The site considered here posed a mixed chemical problem. Much of the target surface was nonpolar, with proline, alanine, leucine and aromatic side chains offering little to a polar partner, yet an arginine and stretches of exposed backbone lay within the same patch. A small helical binder therefore had to bury greasy side chains against the first part without leaving the second poorly matched. The target was a PaaI family thioesterase from a Chrysiogenetes bacterium, and the sequence used may be one domain of the protein. Thioesterases cleave thioester bonds, commonly those of acyl-coenzyme A compounds. Every structure and every outcome described below was computed, not measured, with each candidate judged on its modelled binding interface.

Target sequence: MSKHANNPAVAYFPGVPFHQHLGVEILETADDYVKMRLPHKKELTGGGDAYHGGVVASLMDCAGSLACYCGHDLSKGFRGSTVTLTIQYISAARGENLIAEGQVNKRGKELIFSDVTITTESEGRLIAKGVLVYRLV

Starting binder, a minibinder of 67 residues: SSMTEEEREERREELIEEFRNLKKQIRIIERQMAKSNDPDESEQGMQFIRAMVKRLREIKKELRRLQ

Computed backbone of the complex, before any changes:
């Protein structure tokens, strides 16, 4: 079983109203890592029936930030905030679920650096990639 | 029910382990909050504890159903 299934941030995540609005699901957690699914909904589309760019950014923030909590030593503090999100929008996606994978690259004293990739669930086509800097104190 | 007895026992063991780990995490957060002078940290800690307590209640209910 995943050791992070009972992490406090993982337990908290599904109750956040915005996460419920998105419909984002946690599929897997491990040290420094999270995998999420965003089930497709018409309400999440922008121009040309593609996912709205703000939705893609929101999914990226969700995966990157939760990954920072996975394996984090809570005795060092647990108040978190996104400092920077840099995203490359590579391809549009239409009418299908998205998969986001967040991976921590470095845990500094206060700042944690993670990468996120977003792909289509059916064929793994790259939709976006980004870098998140997260302050966790 | 569609669960076998082996599946029920495996599920019980998973829930008991989750329960123990959640209680451990609550104690860690409580200790950090007791040392903190930061109201934002205390508020985040309470939000985490609420989420974990809710899950603990759900686990207790499910364990009773699996008796």
């Amino acid at each position: 079983m995943s050791k992070h299934a009972n992490n406090p941030a993982v337990a908290y995540f599904p109750g956040v109203p915005f996460h419920q609005h998105l419909g984002v699901e946690i599929l897997e957690t491990a040290d420094d890592y999270v995998k999420m699914r965003l089930p497709h909904k018409k309400e999440l589309t922008g121009g040309g029936d593609a996912y709205h760019g703000g939705v893609v950014a929101s999914l990226m923030d969700c995966a990157g930030s939760l990954a920072c909590y996975c394996g984090h030593d809570l005795s060092k503090g647990f108040r978190g905030s996104t400092v920077t999100l840099t995203i490359q929008y590579i391809s549009a996606a239409r009418g299908e679920n998205l998969i986001a994978e967040g991976q921590v690259n470095k845990r500094g004293k206060e700042l944690i650096f993670s990468d996120v990739t977003i792909t289509t669930e059916s064929e793994g086509r790259l939709i976006a990639k980004g870098v998140l800097v997260y302050r966790l104190v | 029910s569609s669960m076998t007895e082996e599946e029920r026992e495996e599920r019980r063991e998973e829930l008991i382990e989750e329960f123990r780990n959640l209680k451990k995490q609550i104690r860690i957060i409580e200790r950090q909050m007791a040392k903190s002078n930061d109201p934002d940290e205390s508020e985040q800690g309470m939000q985490f504890i609420r989420a974990m307590v809710k899950r603990l209640r759900e686990i207790k209910k499910e364990l009773r159903r699996l008796q």

The target's contact surface was built from a helical stretch holding Pro8, Ala9, Ala11 and Tyr12, a second helical stretch with Tyr69, Leu74 and Ser75, a strand with Phe78, Arg79 and Gly80, and the loop residues Asn6, Asn7 and Gly77. The binder met it with two helices. From its first helix, Asn21 and Leu22 touched the target's Asn6, Gln25 lay against Pro8, Ile28 against Leu74, Ile29 against Pro8 and Phe78, and Gln32 against Phe78. In the binder's loop, Asp38 formed a salt bridge with the target's Arg79. From the second helix, Glu41 and Gln44 contacted Phe78, Gln47 hydrogen-bonded to Tyr12, Phe48 reached Pro8, Ala9, Tyr12, Tyr69 and Phe78, Ala51 met Ala11 and Tyr12, and Met52 met Pro8. This design was the first lead.

The first candidate combined two binder mutations, Asp38 to Ser in the loop and Phe48 to Trp in the second helix. It ranked worse than the current lead and was set aside. In the lead, Asp38 paired with the target's Arg79, while Phe48 touched five target residues, from Pro8 to Phe78. The model gave no trustworthy placement for either replacement, so the new contacts could not be read. Serine lacks the charge of aspartate and tryptophan is bulkier than phenylalanine; either change may have contributed, but the pair does not separate them.

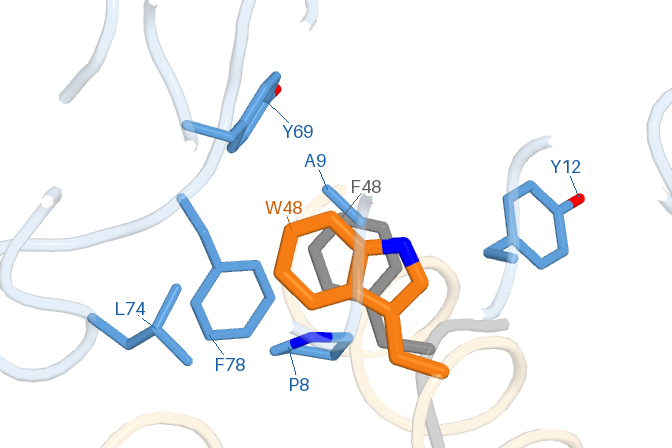
Binder mutation Phe48 to Trp, with the old side chain in gray, the new one in orange and the target's Pro8, Ala9, Tyr12, Tyr69, Leu74 and Phe78 in blue. Throughout, dashed lines are the polar contacts of just the one model drawn; only those that persist from model to model count as bonds in the text.

The next candidate carried Gln44 to Val, in the binder's second helix. Its predicted affinity was essentially unchanged, and the lead stayed in place. Gln44 had rested against the target's Phe78, and Val44 did the same. The likely reason is that this contact asked little of the side chain: a smaller, nonpolar residue could supply it as well as a longer, polar one.

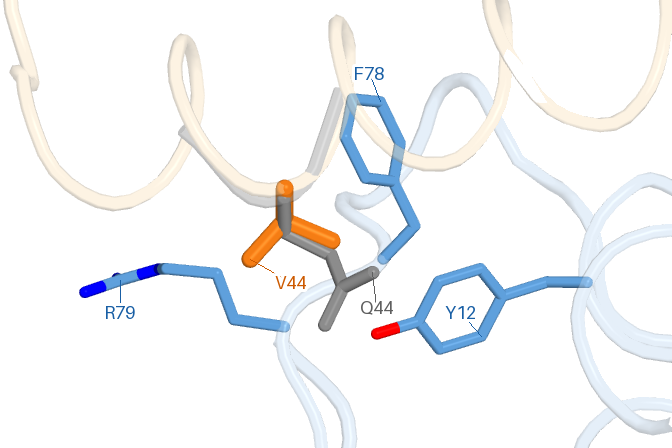
Binder mutation Gln44 to Val, shown with the target's Tyr12, Phe78 and Arg79.

Asp40 to Asn, near the start of the second helix, removed a negative charge from the binder. The calculation placed this candidate level with the current lead, which was retained. Asp40 had made only marginal contact with the target's Arg79, and Asn40 made no lasting contact at all. Around it, the binder's Gln32 gained a hydrogen bond to the backbone of Ser75, Met33 came against Phe78, and Gln44 moved its contact from Phe78 to Arg79. With so slight a contact at the outset, the lost charge probably had little to give up.

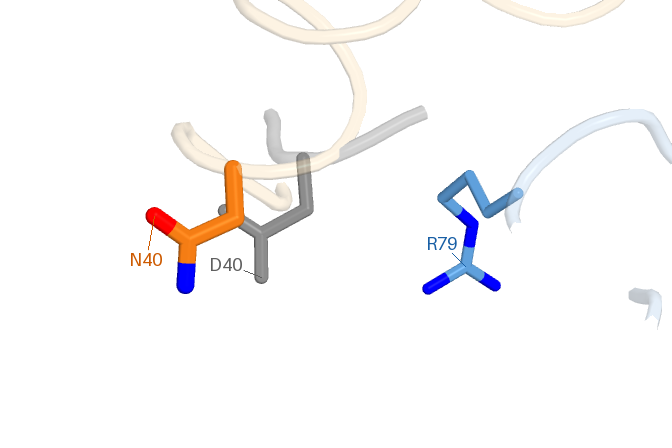
Binder mutation Asp40 to Asn, shown with the target's Arg79.

Two neighbors in the second helix then changed together, Gln47 to Ile and Phe48 to Leu. The candidate ranked far worse and was not carried forward. Gln47 had both hydrogen-bonded to and packed against the target's Tyr12, and Phe48 had made its broad set of contacts with Pro8, Ala9, Tyr12, Tyr69 and Phe78. Neither new side chain was placed reliably. Leucine is smaller than phenylalanine and has no aromatic ring, which may explain part of the large predicted loss, though the share due to Ile47 remains unknown.

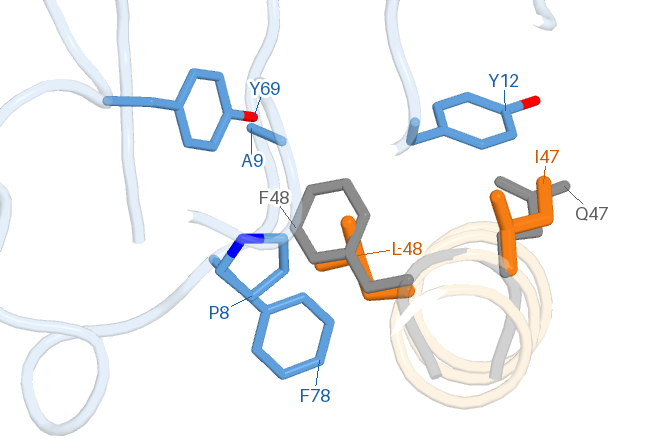
Binder mutations Phe48 to Leu and Gln47 to Ile, shown with the target's Pro8, Ala9, Tyr12, Tyr69 and Phe78.

Another double candidate placed tryptophan at two positions in the second helix, Phe48 to Trp and Met52 to Trp. It was strongly disfavored by the calculation, and the lead was kept. In the lead, Phe48 and Met52 shared a contact with the target's Pro8, and Phe48 extended from there to Ala9, Tyr12, Tyr69 and Phe78. The predicted positions of both tryptophans were too uncertain to interpret. Two bulkier side chains may have been more than this surface could accommodate, but the result does not assign the loss to one or the other.

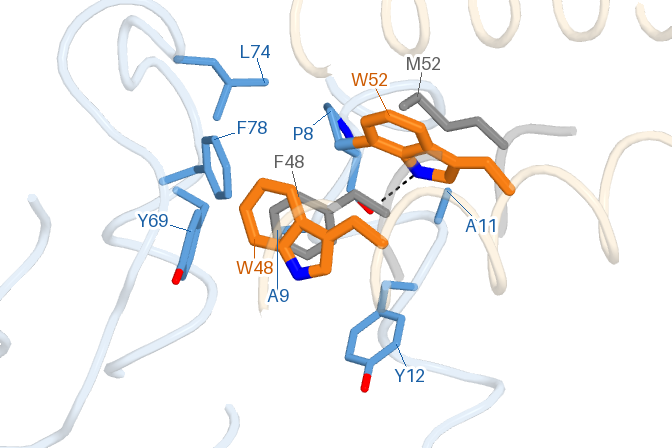
Binder mutations Phe48 to Trp and Met52 to Trp, shown with the target's Pro8, Ala9, Ala11, Tyr12, Tyr69, Leu74 and Phe78.

Glu17 to Phe, in the binder's first helix, exchanged a charged side chain for a large aromatic one. The candidate ranked about level with the lead and did not replace it. Glu17 had no stable contact with the target, and neither did Phe17. The flat result probably reflects that absence: a nonpolar ring adds little to a modelled interface that it does not reach.

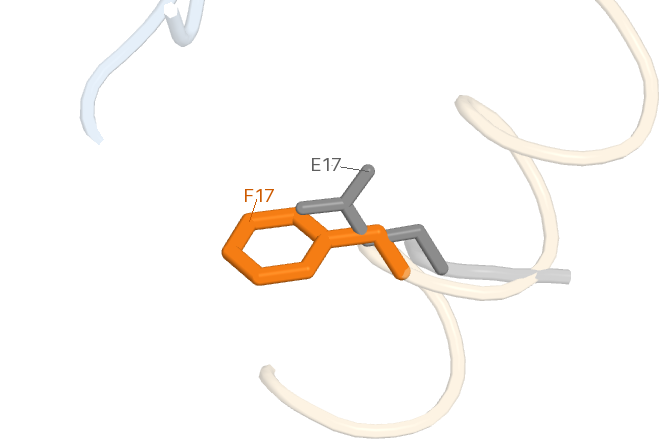
Binder mutation Glu17 to Phe, with no target residue close enough to be drawn.

Glu14 to Gly in the first helix was paired with Phe48 to His in the second. This candidate ranked worse, leaving the lead as it was. Glu14 had made no stable contact with the target, whereas Phe48 still held its five-residue contact surface. Neither replacement had a dependable predicted position. Histidine keeps an aromatic ring but is smaller and more polar than phenylalanine, a plausible handicap beside the target's nonpolar side chains. Because glycine also tends to loosen a helix, the loss cannot be assigned to His48 alone.

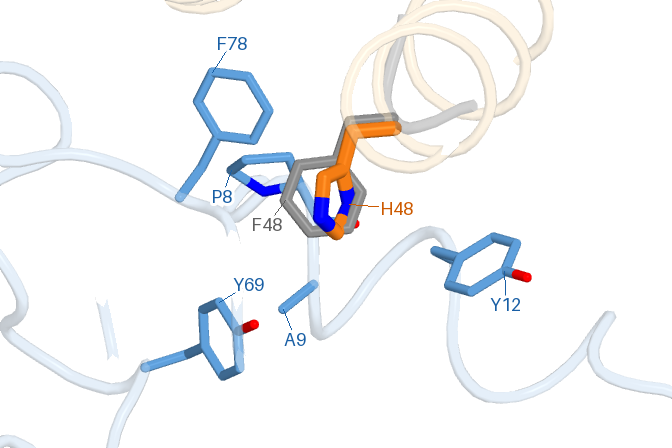
Binder mutation Phe48 to His, shown with the target's Pro8, Ala9, Tyr12, Tyr69 and Phe78.

Glu41 to Ile, in the second helix, replaced a charged binder side chain with a branched nonpolar one. The candidate ranked better and became the current lead. Glu41 had lain against the target's Phe78; Ile41 kept that contact and added one with Arg79. The binder's Gln44 also gained contact with Arg79 and a hydrogen bond to the backbone of Gly80, while the salt bridge from Asp38 to Arg79 disappeared. The gain is most simply read as a nonpolar side chain suiting the aromatic face of Phe78 better than a charged one, and it came despite the missing salt bridge.

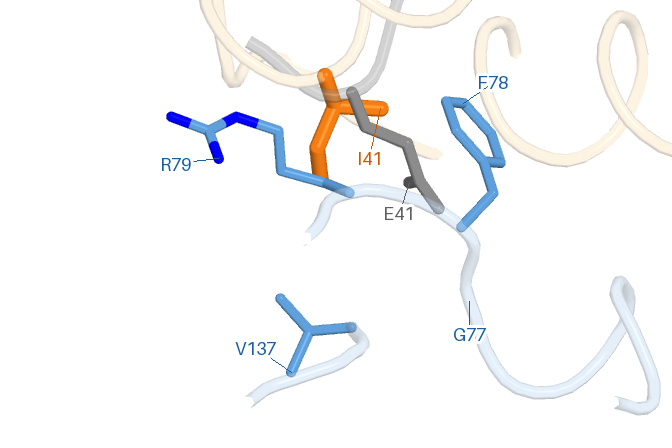
Binder mutation Glu41 to Ile, shown with the target's Gly77, Phe78, Arg79 and Val137.

On this new lead, Leu22 to Tyr was introduced in the first helix. Predicted affinity increased again, and the mutation was carried forward. Leu22 by now only grazed the target's Ala5. Tyr22 packed against Asn6, Asn7 and Ala11 and hydrogen-bonded to the backbone of Ala5 and Asn7. A larger side chain with a polar hydroxyl group probably suited this mixed surface, where the target offered both side chains and exposed backbone.

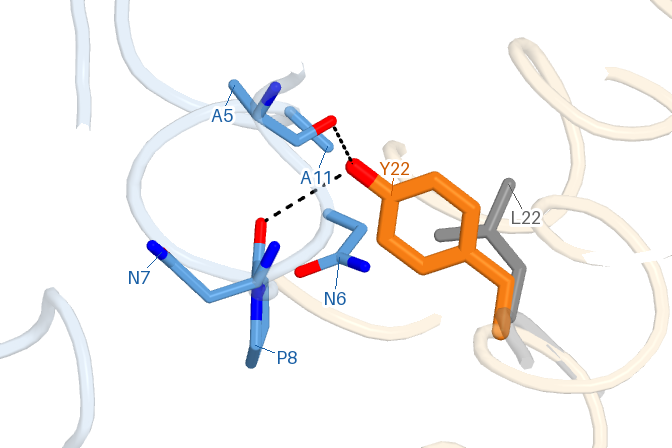
Binder mutation Leu22 to Tyr, shown with the target's Ala5, Asn6, Asn7, Pro8 and Ala11.

The following candidate joined Gln25 to Asp in the first helix with Gln47 to Leu in the second. It was favored by the calculation and became the current lead. Gln25 had hydrogen-bonded to the backbone of the target's Asn6 and packed against Leu74; Asp25 gave up the hydrogen bond, kept Leu74 and gained Pro8. Gln47 had hydrogen-bonded to Tyr12, whereas Leu47 retained only the packing. Nearby, the binder's Ile29 gained contact with Leu74, and Gln32 gained a hydrogen bond to that residue's backbone. Contacts were lost too: Asn21 no longer hydrogen-bonded to the backbone of Asn6, and Ile28 and Gln32 left Ser75. Leucine may suit the ring of Tyr12 through its nonpolar character, but this pair alone could not divide the credit.

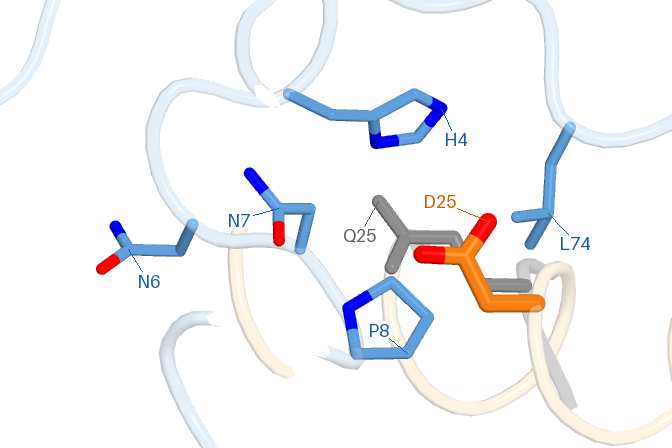
Binder mutation Gln25 to Asp, shown with the target's His4, Asn6, Asn7, Pro8 and Leu74.

Ile29 to Val, in the middle of the first helix, shortened a nonpolar binder side chain slightly. The candidate ranked worse, and the lead stood. Ile29 had touched the target's Pro8, Leu74 and Phe78, but Val29 retained only Phe78. Gln32 gained packing and a backbone hydrogen bond at Ser75, while Gln44 lost its contacts with Arg79 and Gly80. The smaller side chain probably could not cover the same nonpolar surface.

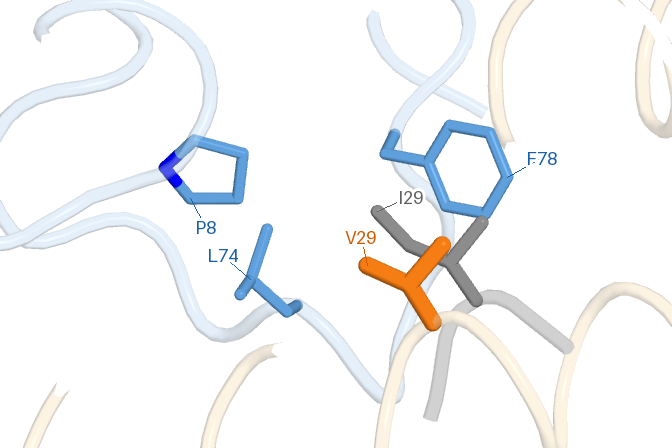
Binder mutation Ile29 to Val, shown with the target's Pro8, Leu74 and Phe78.

Asp25 to Gln returned one of the lead's mutated positions to its original residue, leaving Leu47 in place. Predicted affinity decreased, so Asp25 was retained. Gln25 recovered its hydrogen bond to the backbone of the target's Asn6 and kept Leu74, but it lost Pro8, and Ile29 lost Leu74. The comparison isolated a predicted benefit for aspartate over glutamine with Leu47 present; it did not show what Leu47 contributed. The recovered hydrogen bond evidently did not compensate for whatever was lost.

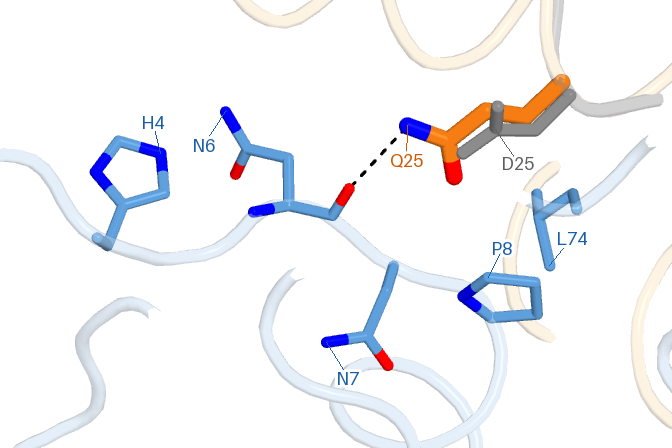
Binder mutation Asp25 to Gln, shown with the target's His4, Asn6, Asn7, Pro8 and Leu74.

Asp25 to Glu kept the negative charge at the same position but lengthened the side chain. The candidate ranked far worse and was dropped. Glu25 still met the target's Leu74, but no longer Pro8. The binder's Ile28 gained contact with Ser75, Gln32 moved its hydrogen bond from the backbone of Leu74 to that of Ser75, and Gln44 lost its bond to the backbone of Gly80. Since the charge was preserved, the added length is the likelier source of the loss.

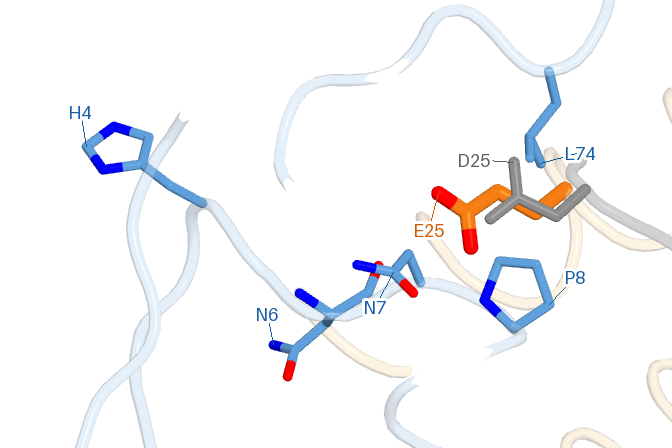
Binder mutation Asp25 to Glu, shown with the target's His4, Asn6, Asn7, Pro8 and Leu74.

Gln44 to Met tested the second helix again, now in a lead where Gln44 did more than before. No meaningful change in predicted affinity followed, and glutamine was kept. Gln44 had packed on the target's Phe78 and Arg79 and hydrogen-bonded to the backbone of Gly80; Met44 held only Phe78. As with valine earlier, nonpolar contact with Phe78 seems to have been enough, and the extra polar contacts brought no visible advantage.

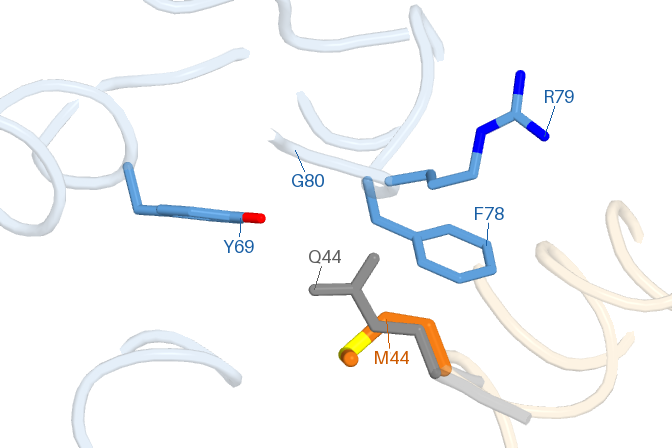
Binder mutation Gln44 to Met, shown with the target's Tyr69, Phe78, Arg79 and Gly80.

Asp25 to Asn kept nearly the same size as aspartate but removed its charge. The result was a large predicted loss, and the lead was unchanged. Asn25 hydrogen-bonded to the backbone of the target's Asn6 and touched Leu74, but not Pro8. Ile29 also lost Leu74, and Gln44 its hydrogen bond to Gly80, while Gln32 gained one to the backbone of Ser75. Size alone was therefore not sufficient here; the missing charge probably mattered, although the contacts do not show what it had been doing.

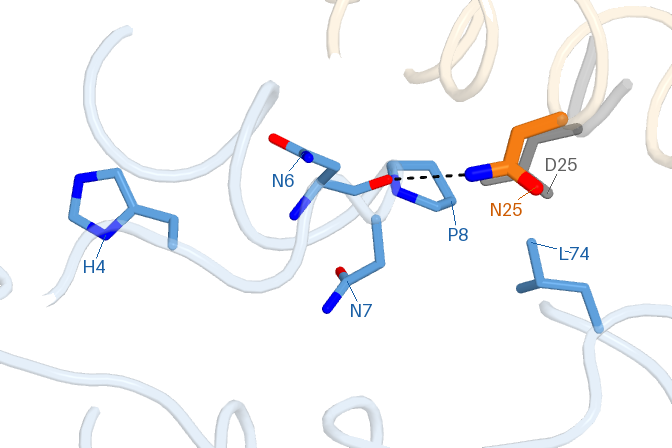
Binder mutation Asp25 to Asn, shown with the target's His4, Asn6, Asn7, Pro8 and Leu74.

Phe48 to Tyr was a single mutation at the binder's broadest contact position. The candidate ranked worse than the lead and was rejected. Tyr48 preserved every target contact of Phe48, at Pro8, Ala9, Tyr12, Tyr69 and Phe78, and added a hydrogen bond to Tyr69. Asp38 also regained its salt bridge with Arg79, while Gln44 lost its contacts with Arg79 and Gly80. The extra polar group was perhaps poorly suited to a largely nonpolar surrounding, and neither new polar interaction made up for it.

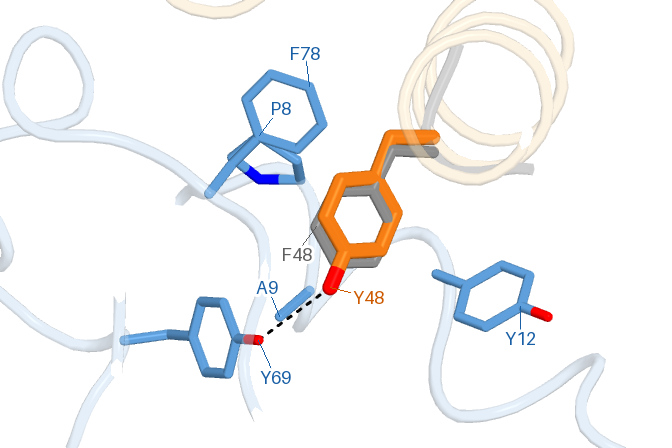
Binder mutation Phe48 to Tyr, shown with the target's Pro8, Ala9, Tyr12, Tyr69 and Phe78.

Ile29 to Lys placed a positive charge in the middle of the first helix. This candidate ranked far worse and was discarded. Ile29 had packed against the target's Pro8, Leu74 and Phe78. With Lys29 the whole binder adopted a different pose, in which the new side chain came only marginally near Tyr12. A charged side chain is a poor match for that nonpolar surface, which probably made the original arrangement unfavorable.

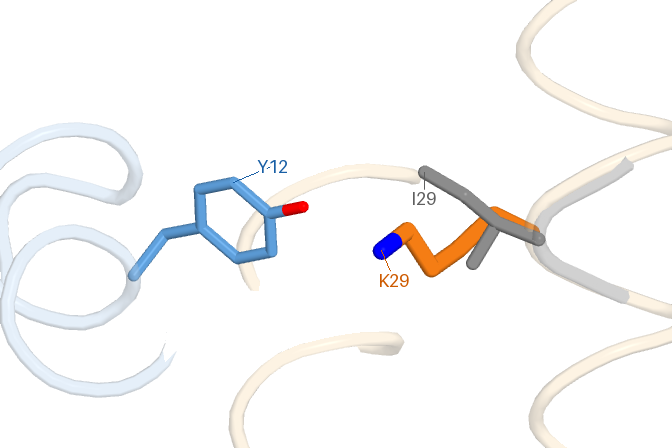
Binder mutation Ile29 to Lys, with the old binder laid onto the new pose and the target's Tyr12 drawn.

Ile28 to Phe enlarged the neighboring nonpolar side chain. It was heavily disfavored by the calculation, and isoleucine was retained. Ile28 had met the target's Leu74; Phe28 kept that contact and added Ser75. Elsewhere, Ile29 lost Leu74, Gln32 lost its hydrogen bond to the backbone of Leu74, and Gln44 lost its bond to Gly80. The bulkier ring may have disturbed its surroundings, so that its own additional contact came at a net cost.

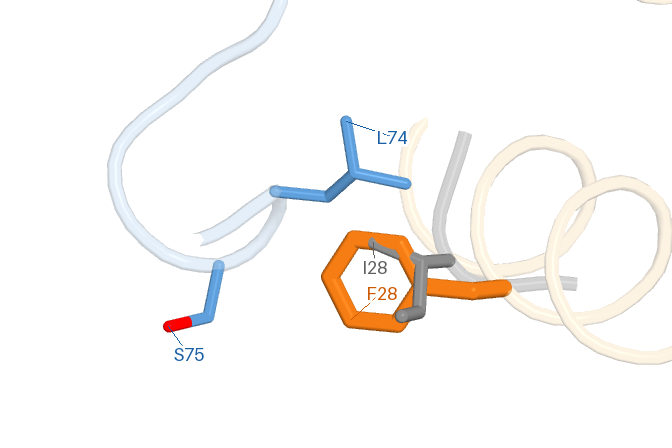
Binder mutation Ile28 to Phe, shown with the target's Leu74 and Ser75.

No further candidate was tried, and the current lead was the best design overall. It combined Glu41 to Ile, Leu22 to Tyr, Gln25 to Asp and Gln47 to Leu, and it ranked far better than the starting binder.

Final binder: SSMTEEEREERREELIEEFRNYKKDIRIIERQMAKSNDPDISEQGMLFIRAMVKRLREIKKELRRLQ

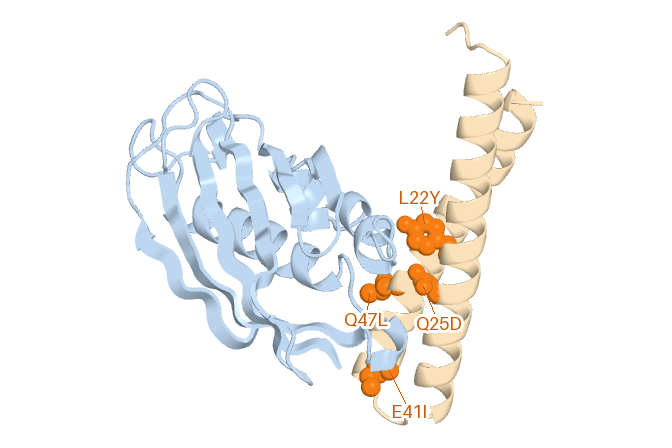
The whole final complex, with the target in pale blue, the binder in pale orange and the side chains that differ from the start as orange spheres.

Taken together, the predictions favored a binder that covers this target's nonpolar patch with side chains of closely fitted size. Phe48 was central, spanning Pro8, Ala9, Tyr12, Tyr69 and Phe78. Tyrosine was the only replacement tested there alone, and it ranked worse; tryptophan, leucine and histidine also appeared only in losing candidates, but always beside a second mutation. Position 29 favored isoleucine over the shorter valine and, much more strongly, over charged lysine. Position 28 favored isoleucine over phenylalanine, and position 41 favored isoleucine over glutamate against Phe78.

Near the target's Asn6 and Asn7, position 22 favored tyrosine, which combines a broad ring with a polar group. Position 25 was the most exacting: aspartate outranked glutamine, glutamate and asparagine, so neither its charge nor its size sufficed alone. Leu47 belongs to the best design, but its own contribution was never isolated. Position 44 was tolerant, accepting glutamine, valine or methionine while contact with Phe78 remained.

The predictions advise against placing charge or extra polarity in the nonpolar patch, and against adding bulk simply to gain a contact. They also caution against counting polar interactions as gains in themselves. The salt bridge from Asp38 to Arg79 was absent from the best design, and restored or added hydrogen bonds accompanied losing mutations at positions 25 and 48. In the final model it was Asp40 that paired with Arg79, but its replacement was tested only in the starting design, where it made little difference, so its value in the finished binder remains open.